# Mutations in a minibinder against a Rudanella FAD-binding oxidoreductase

A protein surface that mixes nonpolar side chains with arginines poses a double chemical problem. A binder must fit closely enough to exclude water from the nonpolar parts while leaving the charges either solvated or paired. The largely helical site considered here, on an FAD-binding oxidoreductase from Rudanella (the sequence may represent one domain), was such a surface.

Target sequence: MLRIGFLGLCLVGSSLAGFGQKATVKRTPKTASSPLTYKGRVITVTSGGGFTGRSTSYSLQDDGRLYGKRSTDAGYALLGKQSAPNTRRVFWSLEDRCKIKTTQFDNPGNMYKAVSWRKGKEEYTVTWGSPKDSVPDSYEKFYSAFMATIPANMRLKK

Starting sequence of the 64-residue minibinder: MIEKNGIFLVELIDSEGKPRYFPLKVKISVEELLKKSDFELYELFGDPDNPELFEEFRKILRAQ

Co-folded model of the target and the binder:
């Protein structure tokens, strides 16, 4: 098992992995677990802009894995796993209530928020923040709810 | 329960054993609330301007 397919030994930054290998090392060896290569559905929320121009993104896969990435990071970090009921509700909310697949809205401001949905090469993105243009209310509610379910210890520091 | 202006109070018991009352705009039982995901609870009751209130509500609800 586990083994670990070997591609990067330096990932042991948390080092606590050595206390109990039975819980699978900090990443299981069979994972192609990046939201960039995940073959199922991925929702990403992003906020950014302002003085620094930097952004922070959180990506939820439909298997419940939650990743985060700041624009200054080299790659995505696995932050944890959301429950199956929460994950199903999040995907339903963006797909059926917000209807992201048929929404065309791309009006960033100096500060912006965005949500996207992707499966393979199919991708839809809604971006807002301009005070001149109001995104449909469901997108602000979706963004706020998505962020509120991320525990503080999983949130990336800026 | 009928409240004026459509507000329904839900009673929860906090970690100290004291009753806490949360005003909701939906008539809903504690049993039904316990079945909802955190995302859905925020969609129904969250306030982006007061995130600490939702966190308190969620914490007490999940301790039931």
């Amino acid at each position: 098992m586990l083994r670990i397919g070997f591609l990067g030994l330096c990932l042991v930054g948390s080092s606590l992995a050595g206390f109990g290998q039975k819980a699978t090392v900090k990443r299981t060896p069979k994972t192609a677990s990046s939201p960039l290569t995940y073959k199922g559905r991925v929702i990403t929320v992003t906020s950014g802009g302002g003085f620094t121009g930097r952004s922070t993104s959180y990506s939820l896969q439909d298997d419940g894995r939650l990743y985060g990435k700041r624009s200054t990071d080299a790659g995505y970090a696995l932050l944890g796993k959301q429950s199956a009921p929460n994950t199903r509700r999040v995907f339903w909310s963006l797909e059926d209530r917000c209807k992201i697949k048929t929404t065309q809205f791309d009006n960033p401001g100096n500060m912006y928020k965005a949500v996207s949905w992707r499966k393979g090469k199919e991708e839809y993105t809604v971006t807002w923040g301009s005070p001149k243009d109001s995104v449909p209310d469901s997108y602000e509610k979706f963004y706020s709810a998505f962020m509120a379910t991320i525990p503080a210890n999983m949130r990336l520091k800026k | 329960m009928i409240e004026k202006n459509g507000i329904f109070l839900v009673e929860l018991i906090d970690s100290e054993g004291k009753p806490r009352y949360f005003p909701l705009k939906v008539k809903i039982s504690v049993e039904e609330l316990l079945k909802k995901s955190d995302f859905e609870l925020y969609e129904l009751f969250g306030d982006p301007d007061n995130p600490e209130l939702f966190e308190e509500f969620r914490k007490i609800l999940r301790a039931q």

All structures and outcomes were computed, and none was measured. Each candidate was made from and compared with the template, meaning the best design up to that point. Mutations always refer to the binder.

## Asp38Gln

This mutation replaced a carboxylate in helix 2 with a longer, neutral amide. The starting design had no reliable placement on the target, so Asp38 had no assignable partners. The predicted effect on binding was unfavorable. The candidate also lacked a dependable pose, leaving no contacts to explain the decline, and the starting design remained the template.

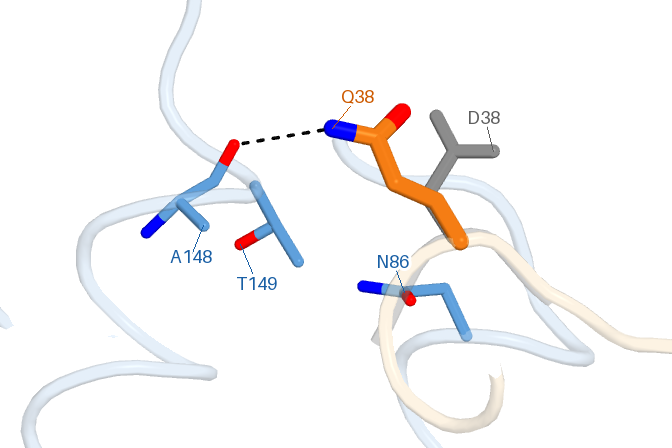
Asp38Gln near target Asn86, Ala148 and Thr149, with the old side chain gray, the new one orange and target residues blue, as in all close-ups. These views use one predicted model apiece and draw its polar contacts as dashes; the text counts only contacts that most of the models share.

## Pro51Leu/Glu55Asp

Two helix 3 positions, neither with defined contacts, were examined together. Predicted binding was greatly enhanced, and this candidate became the template. In the pose that emerged, Leu51 rested against target Ala148, while Asp55 grazed Ala148 and Arg155. Leucine may have supplied a useful nonpolar surface, and aspartate placed a short acidic group near an arginine, but this comparison could not apportion the gain.

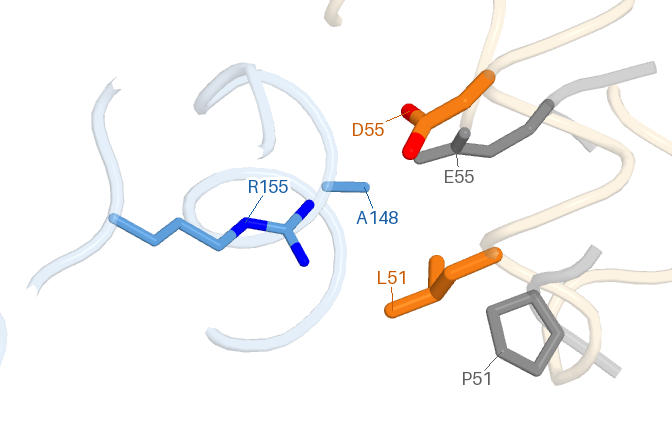
Pro51Leu/Glu55Asp with target Ala148 and Arg155.

## Ser37Thr

Ser37, in the loop before helix 2, lay against target Pro85 and Asn86. The binder with threonine there was a weaker predicted hit than the template and was set aside. Thr37 kept the same partners, so the contacts did not account for the loss. Its added methyl group may have been awkward in a position suited to serine.

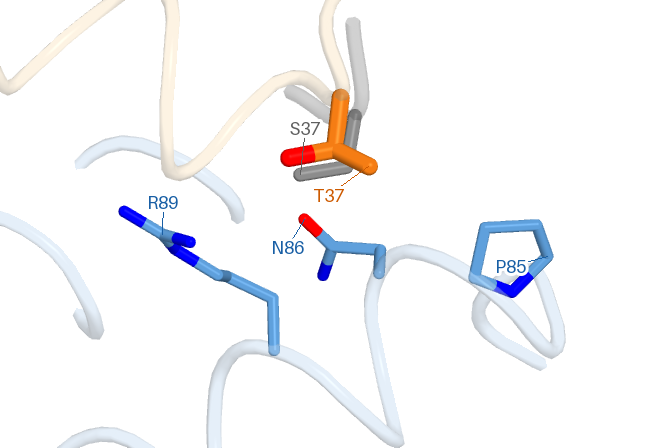
Ser37Thr with target Pro85, Asn86 and Arg89.

## Glu40Ile/Tyr42Gln

In helix 2, Glu40 leaned on target Arg89 and formed a salt bridge with it, while Tyr42 covered target Ser144, Ala145 and Ala148. For predicted binding, the double mutation was very harmful, and it was discarded. The candidate could no longer be placed with confidence. Isoleucine cannot pair with an arginine's charge, and glutamine brought a polar amide to a patch of alanines; either change could have contributed.

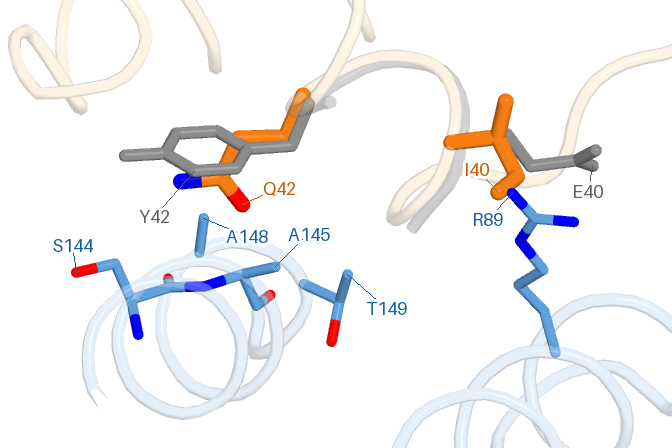
Glu40Ile/Tyr42Gln superimposed on the template's pose, with target Arg89, Ser144, Ala145, Ala148 and Thr149.

## Ser37Asn/Phe39Pro

Ser37 adjoined target Pro85 and Asn86. Phe39, in helix 2, nestled among target Arg89, Val90, Ser93, Phe142, Ala145, Phe146 and Thr149, and its backbone hydrogen-bonded to Asn86. With both replaced, modelled binding suffered severely, and the template was retained. No credible pose remained. Proline lacks both the aromatic ring and a backbone NH, making it a plausible cause, although the effect of Asn37 could not be separated.

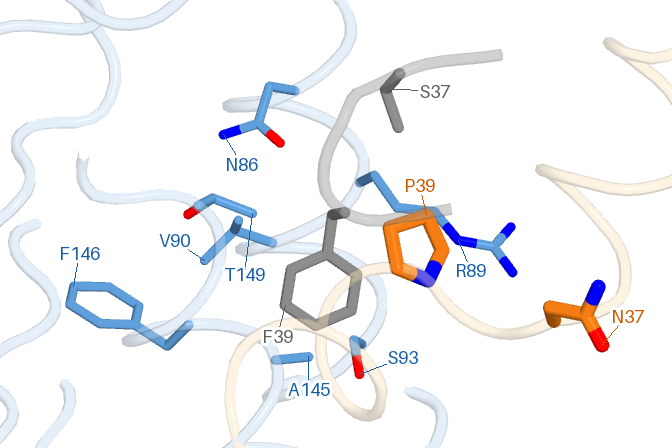
Ser37Asn/Phe39Pro superimposed on the template's pose, with target Asn86, Arg89, Val90, Ser93, Ala145, Phe146 and Thr149.

## Tyr42Ala

This mutation reduced the helix 2 side chain lying across target Ser144, Ala145 and Ala148 to a methyl group. Its computed effect on binding was favorable, and it was carried forward. Ala42 touched only Ala145. Elsewhere, binder Asp49 gained a hydrogen bond to target Ser144 and Leu51 reached target Arg155, while Asp38 lost contact with target Thr149. Removing the ring probably let the binder settle more comfortably against these small target residues.

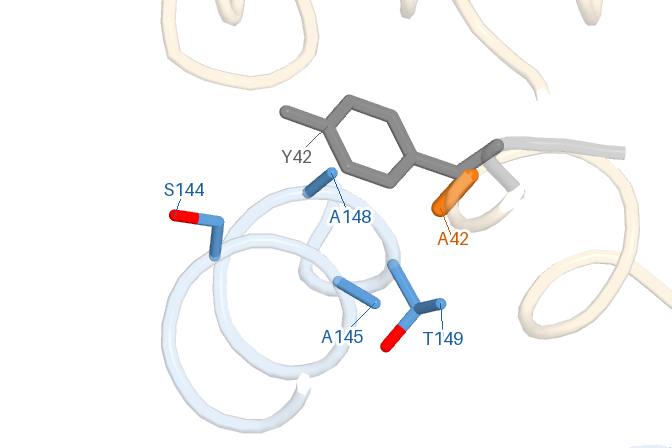
Tyr42Ala with target Ser144, Ala145, Ala148 and Thr149.

## Asp55Glu

Asp55, in helix 3, by now formed a salt bridge with target Arg155. Lengthening it by one methylene diminished predicted binding, so aspartate was kept. Glu55 hydrogen-bonded to the backbone of target Ala152 instead of pairing with the arginine. Because the charge was unchanged, the result suggested that reach mattered, with the shorter side chain positioning its carboxylate better.

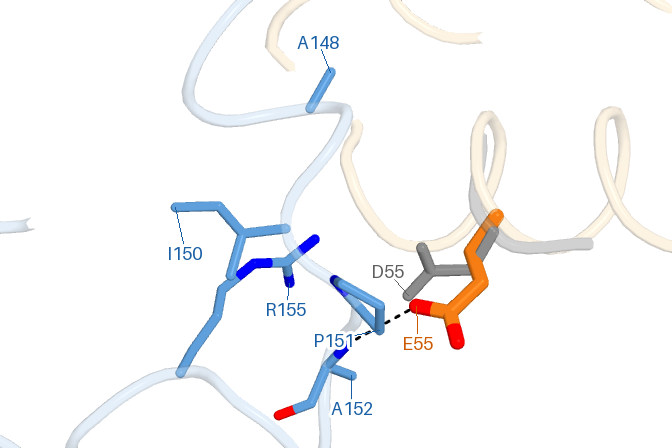
Asp55Glu with target Ala148, Ile150, Pro151, Ala152 and Arg155.

## Gly46Ala

Gly46 lay in the loop after helix 2 and had no persistent contact with the target. The alanine variant was a stronger predicted hit and became the template. Ala46 made no lasting contact either, but binder Asp38 regained target Thr149, and binder Arg58 came near the like charge of target Arg155. These shifts did not clearly explain the gain. Alanine may have acted indirectly by restricting the loop's flexibility.

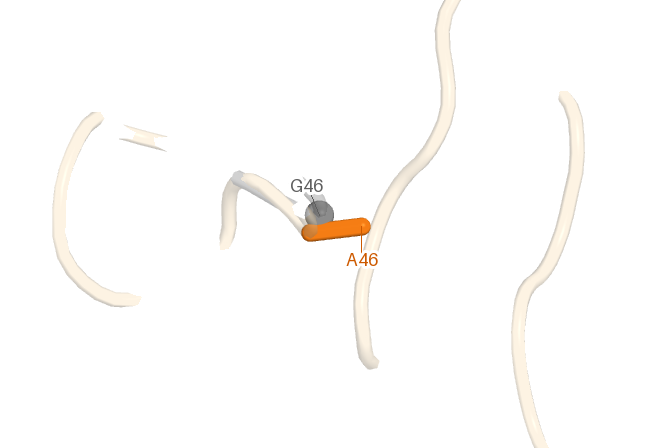
Gly46Ala, with no target residue close enough to be drawn.

## Phe8Tyr

This mutation added a hydroxyl to a ring in strand 1 that did not consistently touch the target. For predicted binding it was essentially inconsequential, and it was not adopted. Tyr8 likewise stayed clear of the interface, as might be expected for a conservative change away from the site.

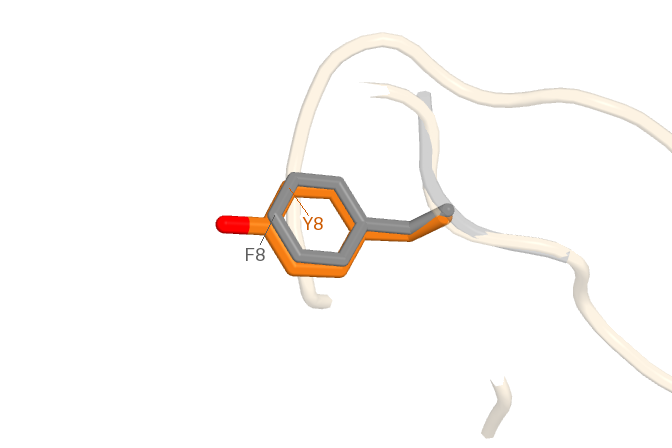
Phe8Tyr, with no target residue within drawing range.

## Ser37Ala/Asp49Glu

Both positions lay in loops, with Ser37 against target Pro85 and Asn86 and Asp49 hydrogen-bonded to target Ser144. Modelled binding suffered, and neither mutation was kept. Ala37 preserved the serine's contacts. Glu49 retained the hydrogen bond but brought its negative charge close to target Glu140. That repulsion offered one explanation and the loss of the serine hydroxyl another.

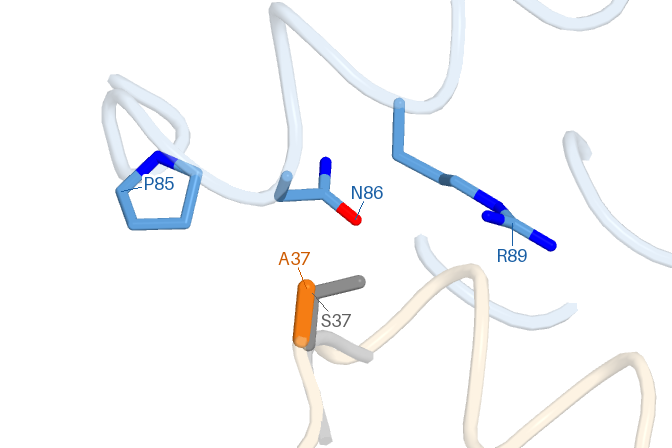
Ser37Ala with target Pro85, Asn86 and Arg89.

## Phe39Lys

Lysine replaced the helix 2 ring held in the target pocket lined by Val90, Phe142, Phe146 and their neighbors. The predicted effect was strongly unfavorable, and Phe39 was retained. The candidate had no trustworthy pose. Burying a charge in a largely nonpolar pocket, close to target Arg89, would be costly, and a flexible chain would fill the space poorly. Made alone, this mutation showed how much the modelled interface depended on Phe39.

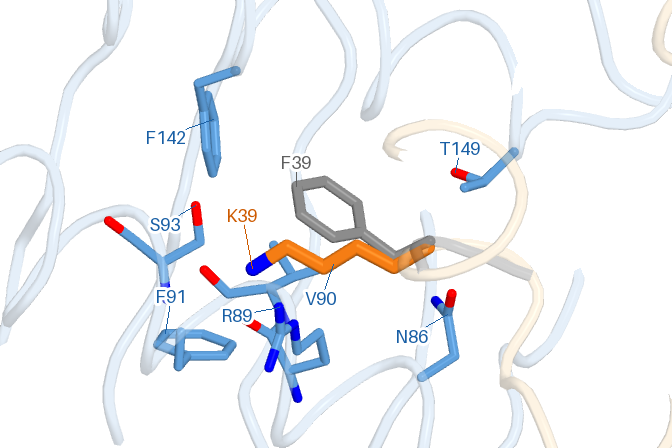
Phe39Lys superimposed on the template's pose, with target Asn86, Arg89, Val90, Phe91, Ser93, Phe142 and Thr149.

## Ser37Glu/Asp38Glu

At the entrance to helix 2, Ser37 met target Pro85 and Asn86, and Asp38 met target Thr149. Placing glutamate at both positions sharply diminished predicted binding, and the template stood. Those contacts persisted, and Glu37 added a hydrogen bond to target Ser83, but binder Arg58 lost its hydrogen bond to the Thr149 backbone. The longer side chains may have disturbed the fit, at a cost the new bond did not offset.

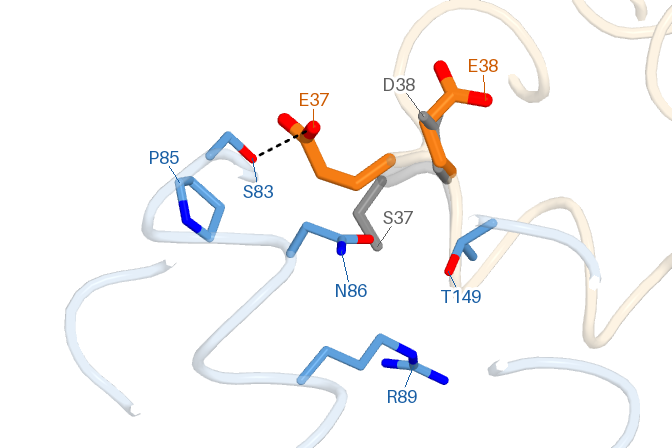
Ser37Glu/Asp38Glu with target Ser83, Pro85, Asn86, Arg89 and Thr149.

## Leu51Pro/Asp55Glu

These mutations restored the starting residues in helix 3, where Leu51 contacted target Ala148 and Arg155 and Asp55 formed a salt bridge with Arg155. The resulting binder was a much weaker predicted hit and was dropped. Pro51 touched target Ala152 and Arg155 but not Ala148. Glu55 traded the salt bridge for contact with target Pro151 and a hydrogen bond to the Ala152 backbone.

Binder Ser37 and Asp38 also lost their target contacts, suggesting a shift of the whole binder. The decline exceeded that for Asp55Glu alone, which implied a contribution from Leu51, although the two templates differed at position 46.

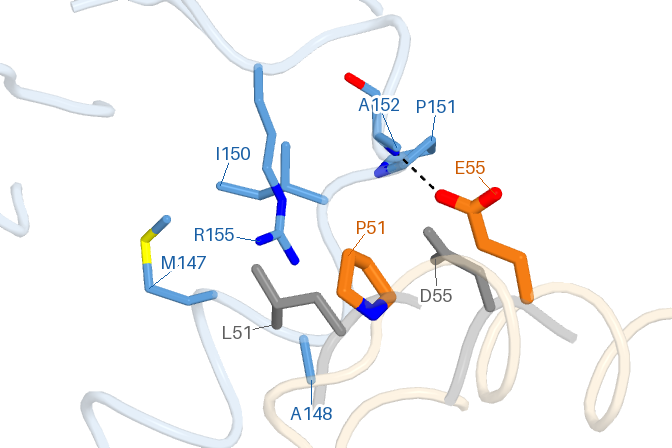
Leu51Pro/Asp55Glu with target Met147, Ala148, Ile150, Pro151, Ala152 and Arg155.

## Tyr21Arg

Tyr21, in strand 2, had no regular partner on the target. For computed binding, its replacement by arginine made little difference, and the template was unchanged. Arg21 formed no stable contact either, so the added charge was presumably too remote to matter.

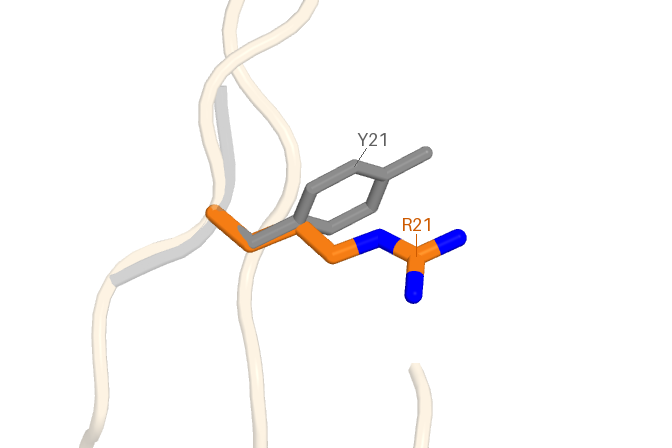
Tyr21Arg, with no target residue near enough to be shown.

## Ala42Met

This mutation put a long, flexible side chain in helix 2 where Ala42 touched target Ala145. Predicted binding suffered greatly, and alanine was kept. Met42 spread over target Ser144, Ala145 and Ala148, and Leu51 gained target Met147. However, Ser37 parted from target Pro85 and Asn86, and the Phe39 backbone lost its hydrogen bond to Asn86. The extra bulk probably pried the start of helix 2 away, consistent with the earlier preference for alanine over tyrosine.

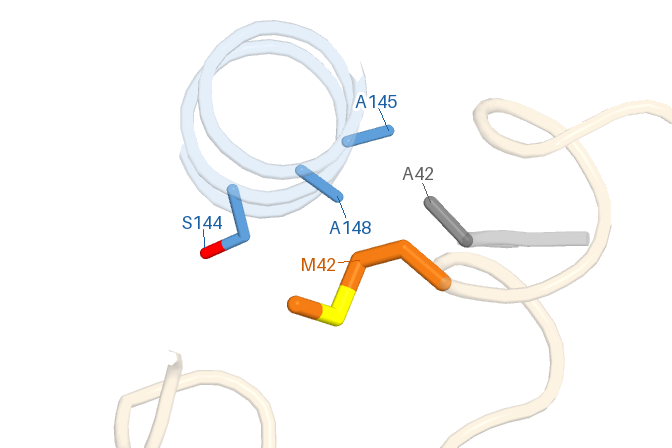
Ala42Met with target Ser144, Ala145 and Ala148.

## Ser37Met

Methionine replaced the small, polar loop residue beside target Pro85 and Asn86. The modelled effect on binding was strongly unfavorable, and the mutation was rejected. No well-defined pose was obtained. Together with the milder penalty for threonine, this suggested that position 37 had little room for added bulk.

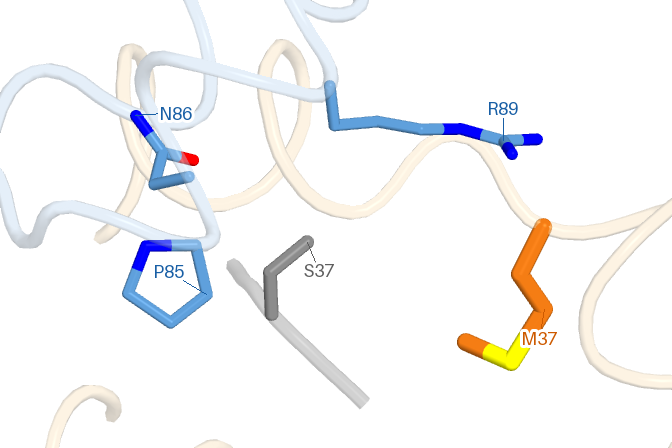
Ser37Met superimposed on the template's pose, with target Pro85, Asn86 and Arg89.

## Phe39Glu/Ala42Tyr

In helix 2, Phe39 occupied the target's nonpolar pocket and Ala42 faced target Ala145. Changing both greatly diminished predicted binding, and neither mutation was carried forward. The candidate's placement became uncertain. A carboxylate would be poorly solvated in the pocket, and tyrosine restored bulk that had already been disfavored. Since earlier templates had held a pose with Tyr42, Glu39 was the likelier main cause, though it was not tested alone.

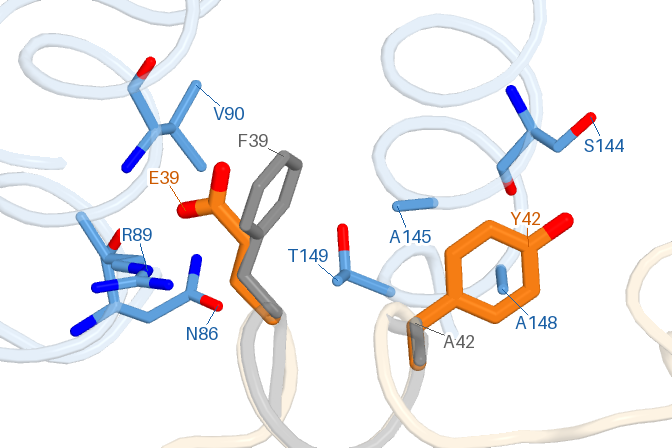
Phe39Glu/Ala42Tyr superimposed on the template's pose, with target Asn86, Arg89, Val90, Ser144, Ala145, Ala148 and Thr149.

## The resulting design and the preferences of the site

The best design carried Tyr42Ala/Gly46Ala/Pro51Leu/Glu55Asp. Its predicted binding was far better than that of the starting design, and its interface was modelled with confidence.

Final sequence: MIEKNGIFLVELIDSEGKPRYFPLKVKISVEELLKKSDFELAELFADPDNLELFDEFRKILRAQ

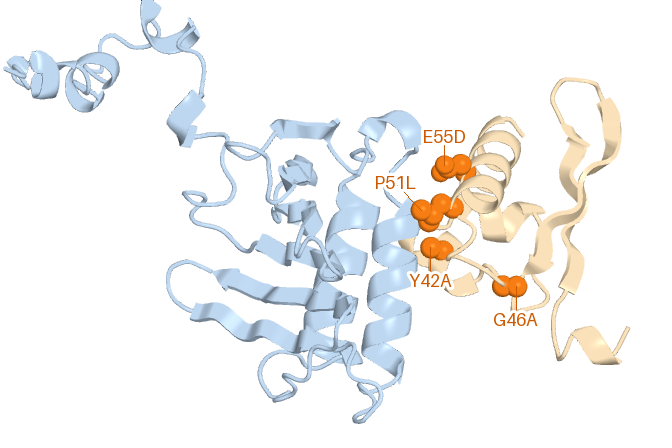
The final complex, with the target pale blue, the binder pale orange and side chains that differ from the start shown as orange spheres.

The predictions favored an aromatic anchor at binder position 39, with phenylalanine filling the pocket around target Val90, Phe142 and Phe146 and its backbone bonded to Asn86. Small residues were preferred on either side: serine at 37 against target Pro85 and Asn86, and alanine at 42 against target Ala145. In helix 3, the favored pair was a nonpolar leucine at 51, on target Ala148, and a short acid at 55, paired with target Arg155. Alanine was preferred to glycine at loop position 46, apparently indirectly.

Other binder contacts were less directly tested. Glu40 lay against target Arg89, and Glu43 formed salt bridges with Arg89 and Arg97. Asp38 touched target Thr149, Pro48 and Asp49 engaged Ser144, Phe54 rested on Ala148, and Arg58 hydrogen-bonded to the backbone of Ala148 and Thr149.

The predictions argued against charge or proline at binder position 39, bulk at 37 or 42, and glutamate at 55. On the weaker evidence of paired mutations, they also disfavored proline at 51 and longer acids at 38 and 49. Overall, they favored a filled pocket, a close approach of helix 2 and carboxylates of the right reach, even where larger side chains offered additional contacts.